A binder for this site on a BTB domain-containing protein from jawed vertebrates has to cover leucine and aromatic side chains while accommodating the acidic and basic groups scattered among them. These residues are spread over helices, strands and a long loop.

Target sequence: MRRPGCKRDHRTERSIKRRQARSQKGDFSDCPPITPEPQEGWKKKMSISSECKALRKQNGGSLQTPQIVELNVGGELFTTMLATLKKYPNSKLATMFSGSHPKPPTDAEGRYFIDRPGVYFKYILEYLRSNQVPVQDVQDVYKEAIFYDIEPLIKQLEDSPQIFGEVVARKQFLARVPSYTENIELMIRIARAEAVASRQSSVVACVVKMEEDVAKCRDALHSLDAYKKSAVTFGPWKASPSISDLLDCIKMDIEAKGYKISFQVYSLEKGFLFKSSNFFYKFVFTWW

Starting minibinder, 81 residues: GKVEFIKEVIEKIEERIEEAEDEGDEDLAEELFKIALVLSVRIDDGKVTDELVESVEEVEEKIDEGDLDEEEAQELLKEVQ

Predicted starting complex, target first:
Amino acid sequence: MRRPGCKRDHRTERSIKRRQARSQKGDFSDCPPITPEPQEGWKKKMSISSECKALRKQNGGSLQTPQIVELNVGGELFTTMLATLKKYPNSKLATMFSGSHPKPPTDAEGRYFIDRPGVYFKYILEYLRSNQVPVQDVQDVYKEAIFYDIEPLIKQLEDSPQIFGEVVARKQFLARVPSYTENIELMIRIARAEAVASRQSSVVACVVKMEEDVAKCRDALHSLDAYKKSAVTFGPWKASPSISDLLDCIKMDIEAKGYKISFQVYSLEKGFLFKSSNFFYKFVFTWW
Amino acid sequence: GKVEFIKEVIEKIEERIEEAEDEGDEDLAEELFKIALVLSVRIDDGKVTDELVESVEEVEEKIDEGDLDEEEAQELLKEVQ
């Protein structure tokens, strides 16, 4: 008759939202003996002597994680080696099963439960098993890789065309534009307020890249105050993005929320570009 | 109608802005653009009143006279606001 012992990691909820500058990263990993917890880790090592012979049970009540682990990820069932889950020790999966932390809860069948979309978990496991980086569902797998904090997978996905341009490059450029996200929300709010009255509504965007032009833009905006057609101001900022790229990003981000939108230079009736009008753009929402 | 009239005057303002920029008179061009912007926004908001139409008639008259300067444009801007 024989008896195990083991020790282990955290089950700390991690926020997927982190500072824009970087994803958080991790590596390899071991459990719960290993399906981990603070409440009821092993507190004592039992003697091997004749009085200590009943330690080979499992199901629900076991504090040890077996070498083969049964998982229920959002209702999808998986079976894998403990060593696979612990391959990257700084990952959340490795932490869950390291023996130093509370293990995940179990479902009615005794499987460790992870409250995440299971449909993408097969890609996580295949990466852990063989370093296969998925070419399908890349954006959804990216979210799961971040949740499980599998840094090598996160970095490899960030090099993919589907992720790099949008998540790394474009977000970094937009981070240079003050209050960009708040201004997007403001444009939508203004346009929705006008939508009750017509099939189309418009929002004036004032885009000022250079600091020396801010006063001119502000002066023109004050000319509008009495009539409260609110304009939304972007800027100033340095270097990139270009004004044209920023305008495209505004359109892209609003379209991604489900709106039909177009824009043009705020060209009055004749459509010519003037030096004094370079700051103003008209965004038109079409509702029906 | 009233809106079509104001749009016709906006076109005249745009021509004058182009002329002012070609002449290097950026201050006049800026004031003229503000007038056109206010008028365009008021049309979009449906806030065209008889009082506005009278002010726009004055804008058109000053443009047609051909001697509009920055100071006069500032006064006209106040009238359309």

All structures, and all gains and losses in binding, were computed rather than measured. Mutations were made in the binder, each time in the best design so far, called the parent.

## Trial 1: Glu14→Asp + Leu37→Lys + Gln81→Ile

Glu14 in helix 1 hydrogen-bonded to the target's loop backbone at Leu268, Glu269 and Lys270. Leu37 in helix 2 lay against target Leu224, Tyr266 and Phe280, and the terminal Gln81 bonded to the backbone of target Ser223. Replacing all three reduced predicted binding. No reliable complex was obtained. A charge in the hydrophobic patch was a plausible cause, but was not tested alone.

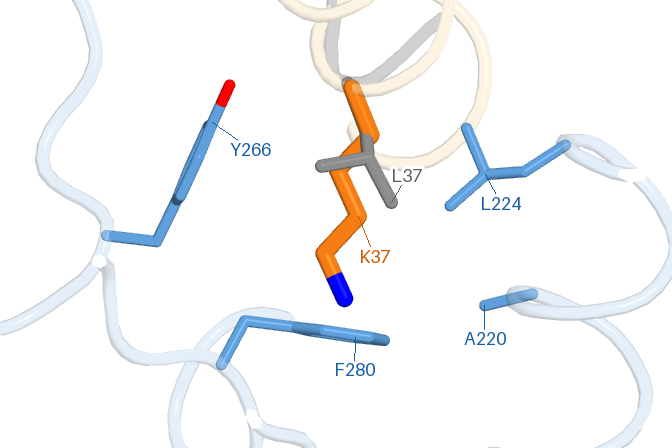
Leu37→Lys overlaid on the parent's pose, with the old side chain gray, the new one orange, and target Leu224, Tyr266 and Phe280 blue. These views use one predicted model apiece and draw its polar contacts as dashes; the discussion ignores those that don't recur across predictions.

## Trial 2: Glu11→Ser + Asp45→Lys

Both original acids sat near like charges, Glu11 in helix 1 beside target Glu269 and Asp45 in helix 2 beside target Glu194. The pair of mutations was predicted to be deleterious. The variant could not be placed with confidence, leaving the loss unexplained.

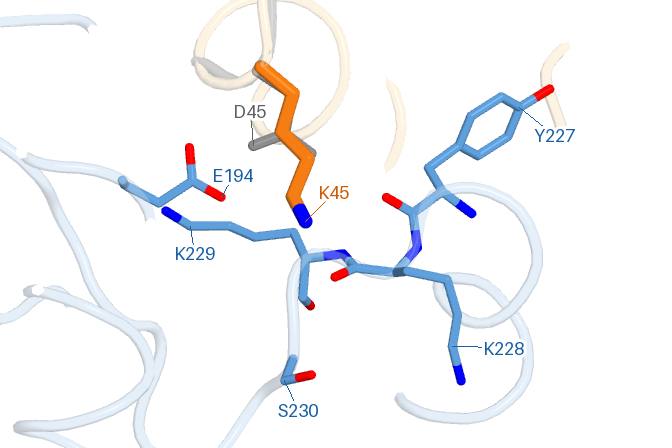
Asp45→Lys overlaid on the parent's pose near target Glu194, Tyr227 and Lys229.

## Trial 3: Asp45→Lys

Asp45, which touched target Lys229 as well as lying near Glu194, was now replaced alone. Predicted affinity decreased. There was no dependable pose to show why lysine did not suit this particular parent.

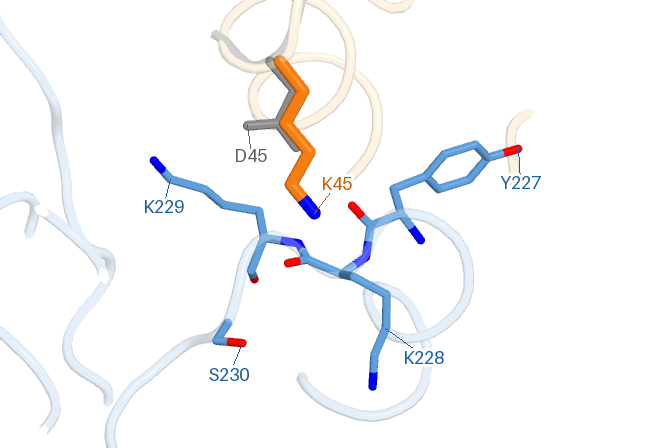
Asp45→Lys superimposed on the parent beside target Tyr227, Lys228 and Lys229.

## Trial 4: Val38→Lys

Val38 in helix 2 rested on target Ser223. With lysine there, the modelled interaction became weaker. The binding geometry was uncertain, but a long, charged side chain may fit poorly against the target helix.

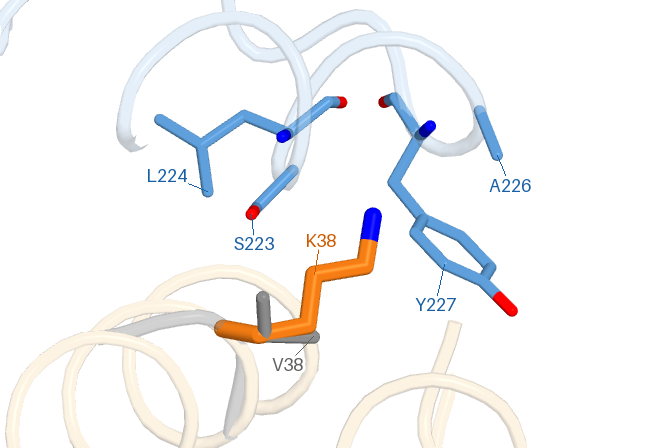
Val38→Lys overlaid on the parent's pose near target Ser223, Leu224 and Tyr227.

## Trial 5: Glu30→Trp + Asp45→Glu

In helix 2, Glu30 formed a salt bridge with target Lys216, while Asp45 lay by target Lys229 and Glu194. The combination was predicted to be beneficial and became the parent.

Trp30 packed against target Lys216, Ala220 and Phe279 and hydrogen-bonded to Asp219. Glu45 retained the contact with target Lys229. An indole offers both a broad nonpolar face and a hydrogen-bond donor, which may have outweighed the lost salt bridge, although the two mutations were not separated.

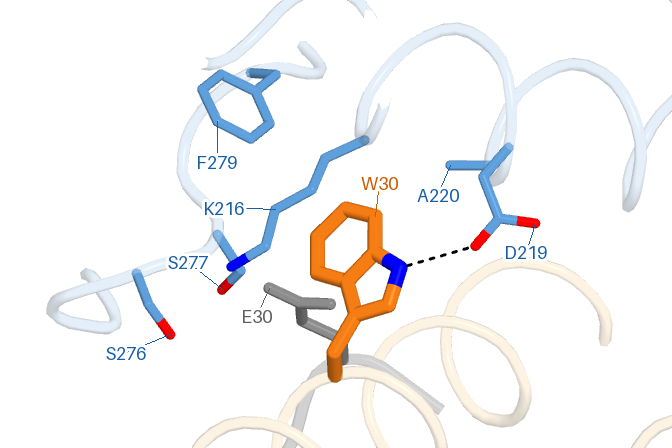
Glu30→Trp with target Lys216, Asp219, Ala220 and Phe279.

## Trial 6: Glu21→Pro + Leu37→Asn

Glu21 in helix 1 touched target Phe274 and Lys275 and bonded to the backbone of Ser276. Leu37 covered target Leu224, Tyr266 and Phe280. Predicted binding was greatly reduced, and no credible complex emerged. Proline may have distorted the helix, and the polar asparagine was probably a poor match for the hydrophobic patch.

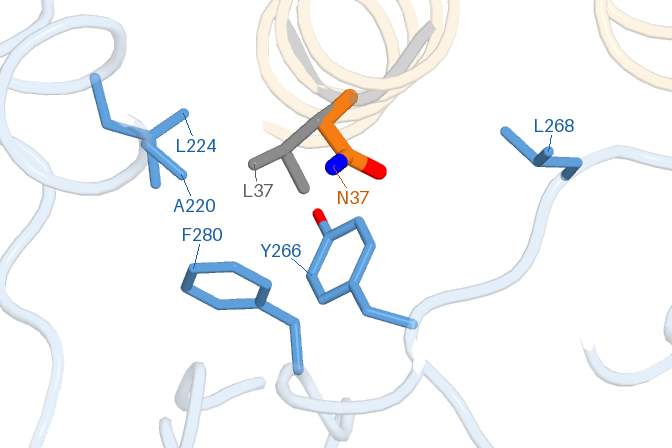
Leu37→Asn superimposed on the parent among target Leu224, Tyr266 and Phe280.

## Trial 7: Glu14→Phe + Val41→Tyr

Glu14 bonded to the target backbone at Glu269 and Lys270, and Val41 in helix 2 contacted target Leu224, Lys229 and Tyr266. The two aromatic replacements were predicted to be very harmful. Their contacts could not be established, but phenylalanine cannot reproduce a carboxylate's hydrogen bonds, and tyrosine may have been too bulky for the valine's place.

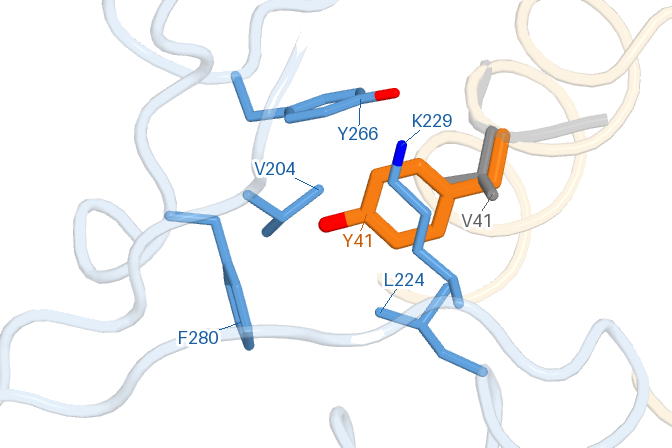
Val41→Tyr overlaid on the parent's pose near target Leu224, Lys229 and Tyr266.

## Trial 8: Glu14→Val + Asp44→Glu + Leu77→Gly

Glu14 held the target loop, and Asp44 in helix 2 hydrogen-bonded to target Tyr266 and paired with Lys282. Leu77 in helix 4 only grazed target Ser223. Predicted affinity decreased sharply, with no trustworthy pose. Lost backbone bonds, an overlong acid or a helix loosened by glycine could each have contributed.

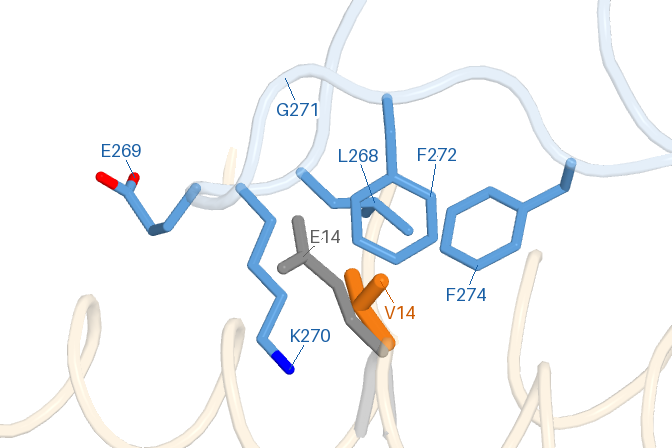
Glu14→Val superimposed on the parent beside target Glu269, Lys270 and Phe274.

## Trial 9: Ser40→Met + Asp44→Tyr

Ser40 and Asp44, a turn apart in helix 2, both met target Tyr266, and Asp44 also formed the salt bridge to target Lys282. The modelled interaction became much weaker, and the binder's placement was unresolved. The larger side chains may have crowded that target tyrosine while giving up the charge pair.

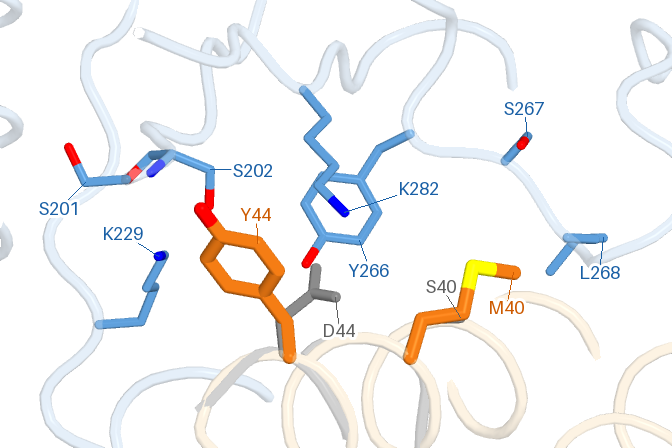
Ser40→Met + Asp44→Tyr overlaid on the parent's pose near target Tyr266 and Lys282.

## Trial 10: Val41→Thr + Gln81→Val

Val41 sat against target Leu224, Lys229 and Tyr266, and in this parent the backbone of Gln81 bonded to target Tyr227. Together the mutations were predicted to be strongly deleterious. No reliable structure resulted. Threonine resembles valine in shape, so its hydroxyl may have been unfavorable here, but the terminal mutation could equally have been responsible.

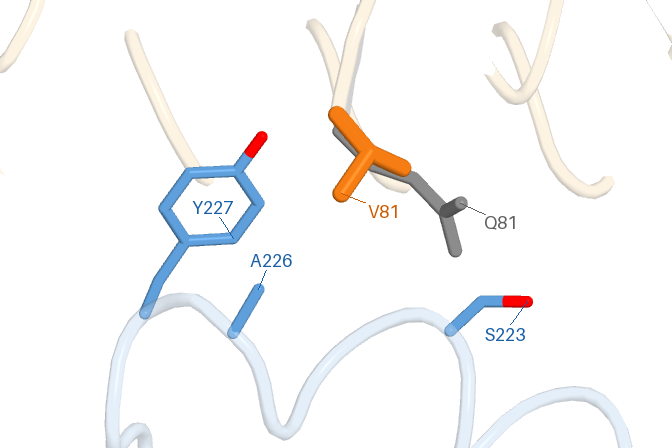
Gln81→Val superimposed on the parent beside target Ser223, Ala226 and Tyr227.

## Trial 11: Gln81→Leu

Only Gln81, with its backbone bond to target Tyr227, was changed. A large decrease in predicted affinity followed, and the pose was uncertain. Because leucine keeps the same backbone, that contact did not explain the loss. The chain end may favor a polar side chain.

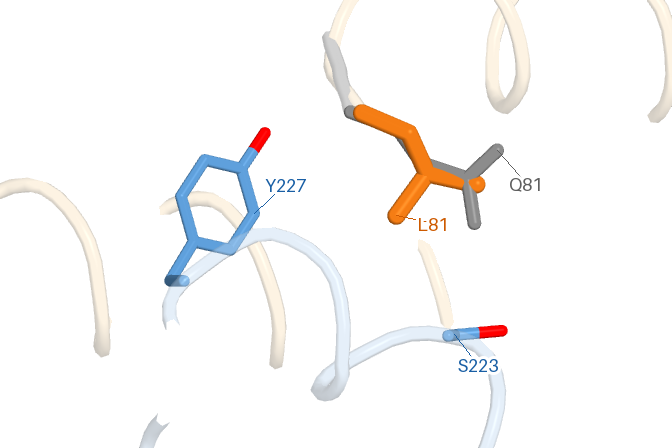
Gln81→Leu overlaid on the parent's pose near target Ser223 and Tyr227.

## Trial 12: Glu11→Ser + Glu15→Asp + Glu18→Tyr

Along helix 1, Glu11 lay against the like-charged target Glu269, Glu15 paired with target Lys270, and Glu18 touched target Phe272. Predicted binding was greatly improved, and all three mutations were carried forward.

Ser11 hydrogen-bonded to target Lys270, Asp15 preserved the salt bridge, and Tyr18 packed against target Phe272 and Phe274. Elsewhere, Leu77 settled onto target Ser223. Less repulsion and more aromatic packing were plausible reasons, though no single mutation could be credited. Ser11 had also been part of the unfavorable pair in trial 2.

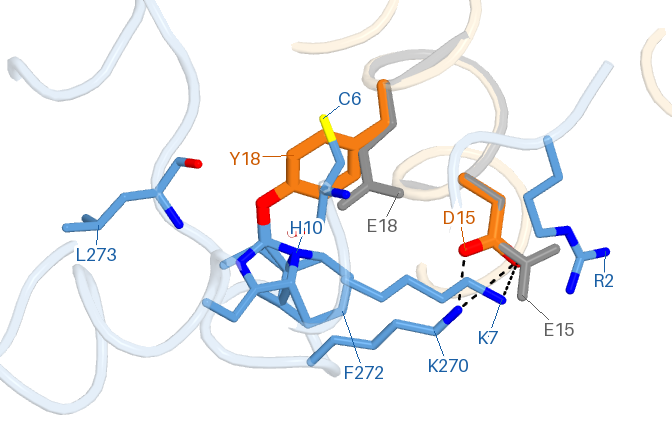
Glu15→Asp + Glu18→Tyr near target Lys270, Phe272 and Leu273, with the previous binder laid onto the new pose.

## Trial 13: Glu45→Lys

Glu45 now formed a salt bridge with target Lys229 but lay close to target Glu194. Reversing its charge was predicted to be helpful, and the variant became the parent.

Lys45 paired with target Glu194, packed against Tyr227 and hydrogen-bonded to the backbone of Ser202, apparently turning a repulsion into an attraction. Lysine here had been unfavorable in trial 3, so its benefit probably depended on the mutations acquired since, perhaps because they held the binder in position.

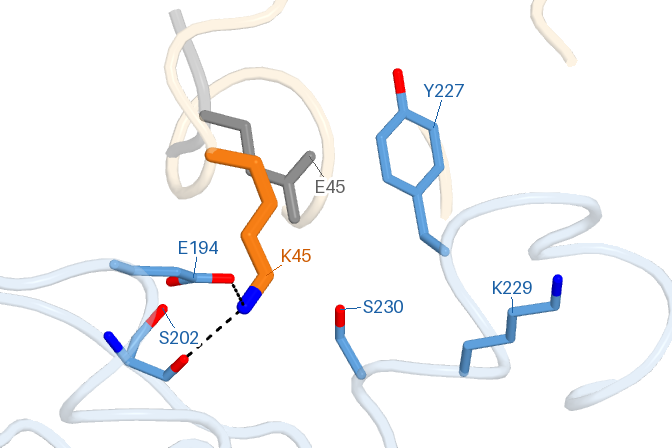
Glu45→Lys with target Glu194, Ser202, Tyr227 and Lys229.

## Trial 14: Lys7→His + Asp44→Trp

Lys7 in helix 1 leaned on target Glu269, while Asp44 bonded to target Tyr266 and Lys282. The modelled interaction got weaker.

His7 scarcely reached target Glu269. Trp44 contacted target Val204, Tyr266 and Lys282 without the former polar bonds. Ser40 gained a hydrogen bond to target Tyr266 and Ala29 met target Phe274, but Glu21 lost hold of target Lys275 and Trp30 of target Phe279. The new contacts apparently did not compensate for those lost.

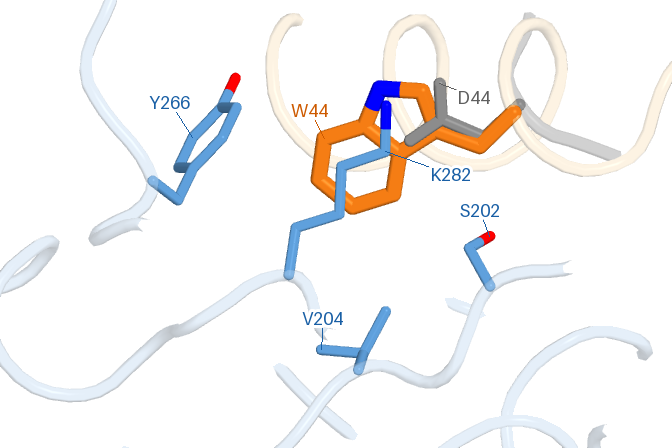
Asp44→Trp with target Val204, Tyr266 and Lys282.

## Trial 15: Lys47→Met

Lys47, in the loop after helix 2, lay against target Tyr227. Predicted affinity decreased with methionine. Met47 touched the same tyrosine, so local contacts offered no explanation, although the distant Glu14 lost its packing against target Leu268.

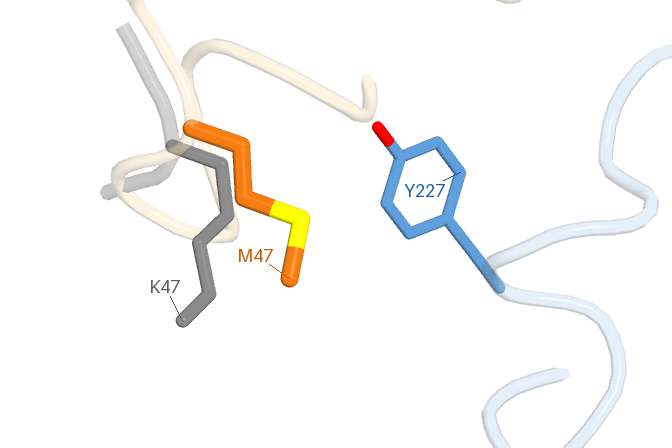
Lys47→Met beside target Tyr227.

## The resulting design and the target's preferences

The best design was that of trial 13, with predicted binding greatly improved over the start. It carried Glu11→Ser + Glu15→Asp + Glu18→Tyr + Glu30→Trp + Asp45→Lys, although Tyr18 no longer showed its target contacts in the final model.

Final sequence: GKVEFIKEVISKIEDRIYEAEDEGDEDLAWELFKIALVLSVRIDKGKVTDELVESVEEVEEKIDEGDLDEEEAQELLKEVQ

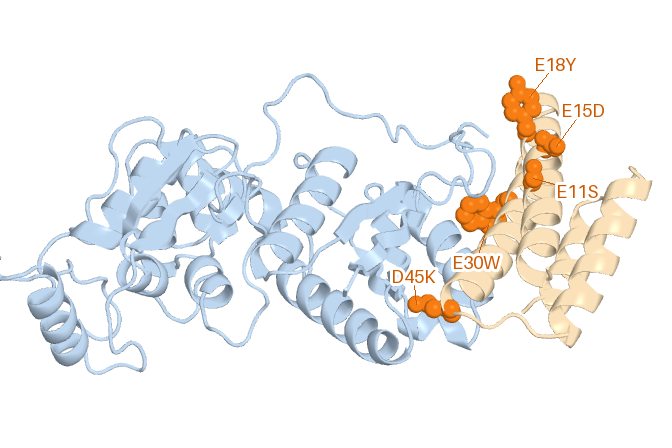
The final complex, with the target pale blue, the binder pale orange and the side chains that differ from the start as orange spheres.

The predictions favored a helix 2 with a compact nonpolar center, Leu37, Val38 and Val41, over the patch around target Leu224, Tyr266 and Phe280, with Phe33 and a small Ser40 alongside. At the edges they favored Trp30 by target Ala220 and Phe279, Asp44 against target Lys282 and, once the other mutations were present, Lys45 against target Glu194. On helix 1, the preferred set was Glu14 for the target's loop backbone, a small polar residue at 11 and an acid at 15 for target Lys270, and tyrosine at 18.

Single mutations argued against lysine at 38, methionine at 47 and leucine at 81. Less directly, combined mutations argued against polar residues at 37 or 41, bulky ones at 40, 41 or 44, proline or glycine within the helices, and replacing Glu14.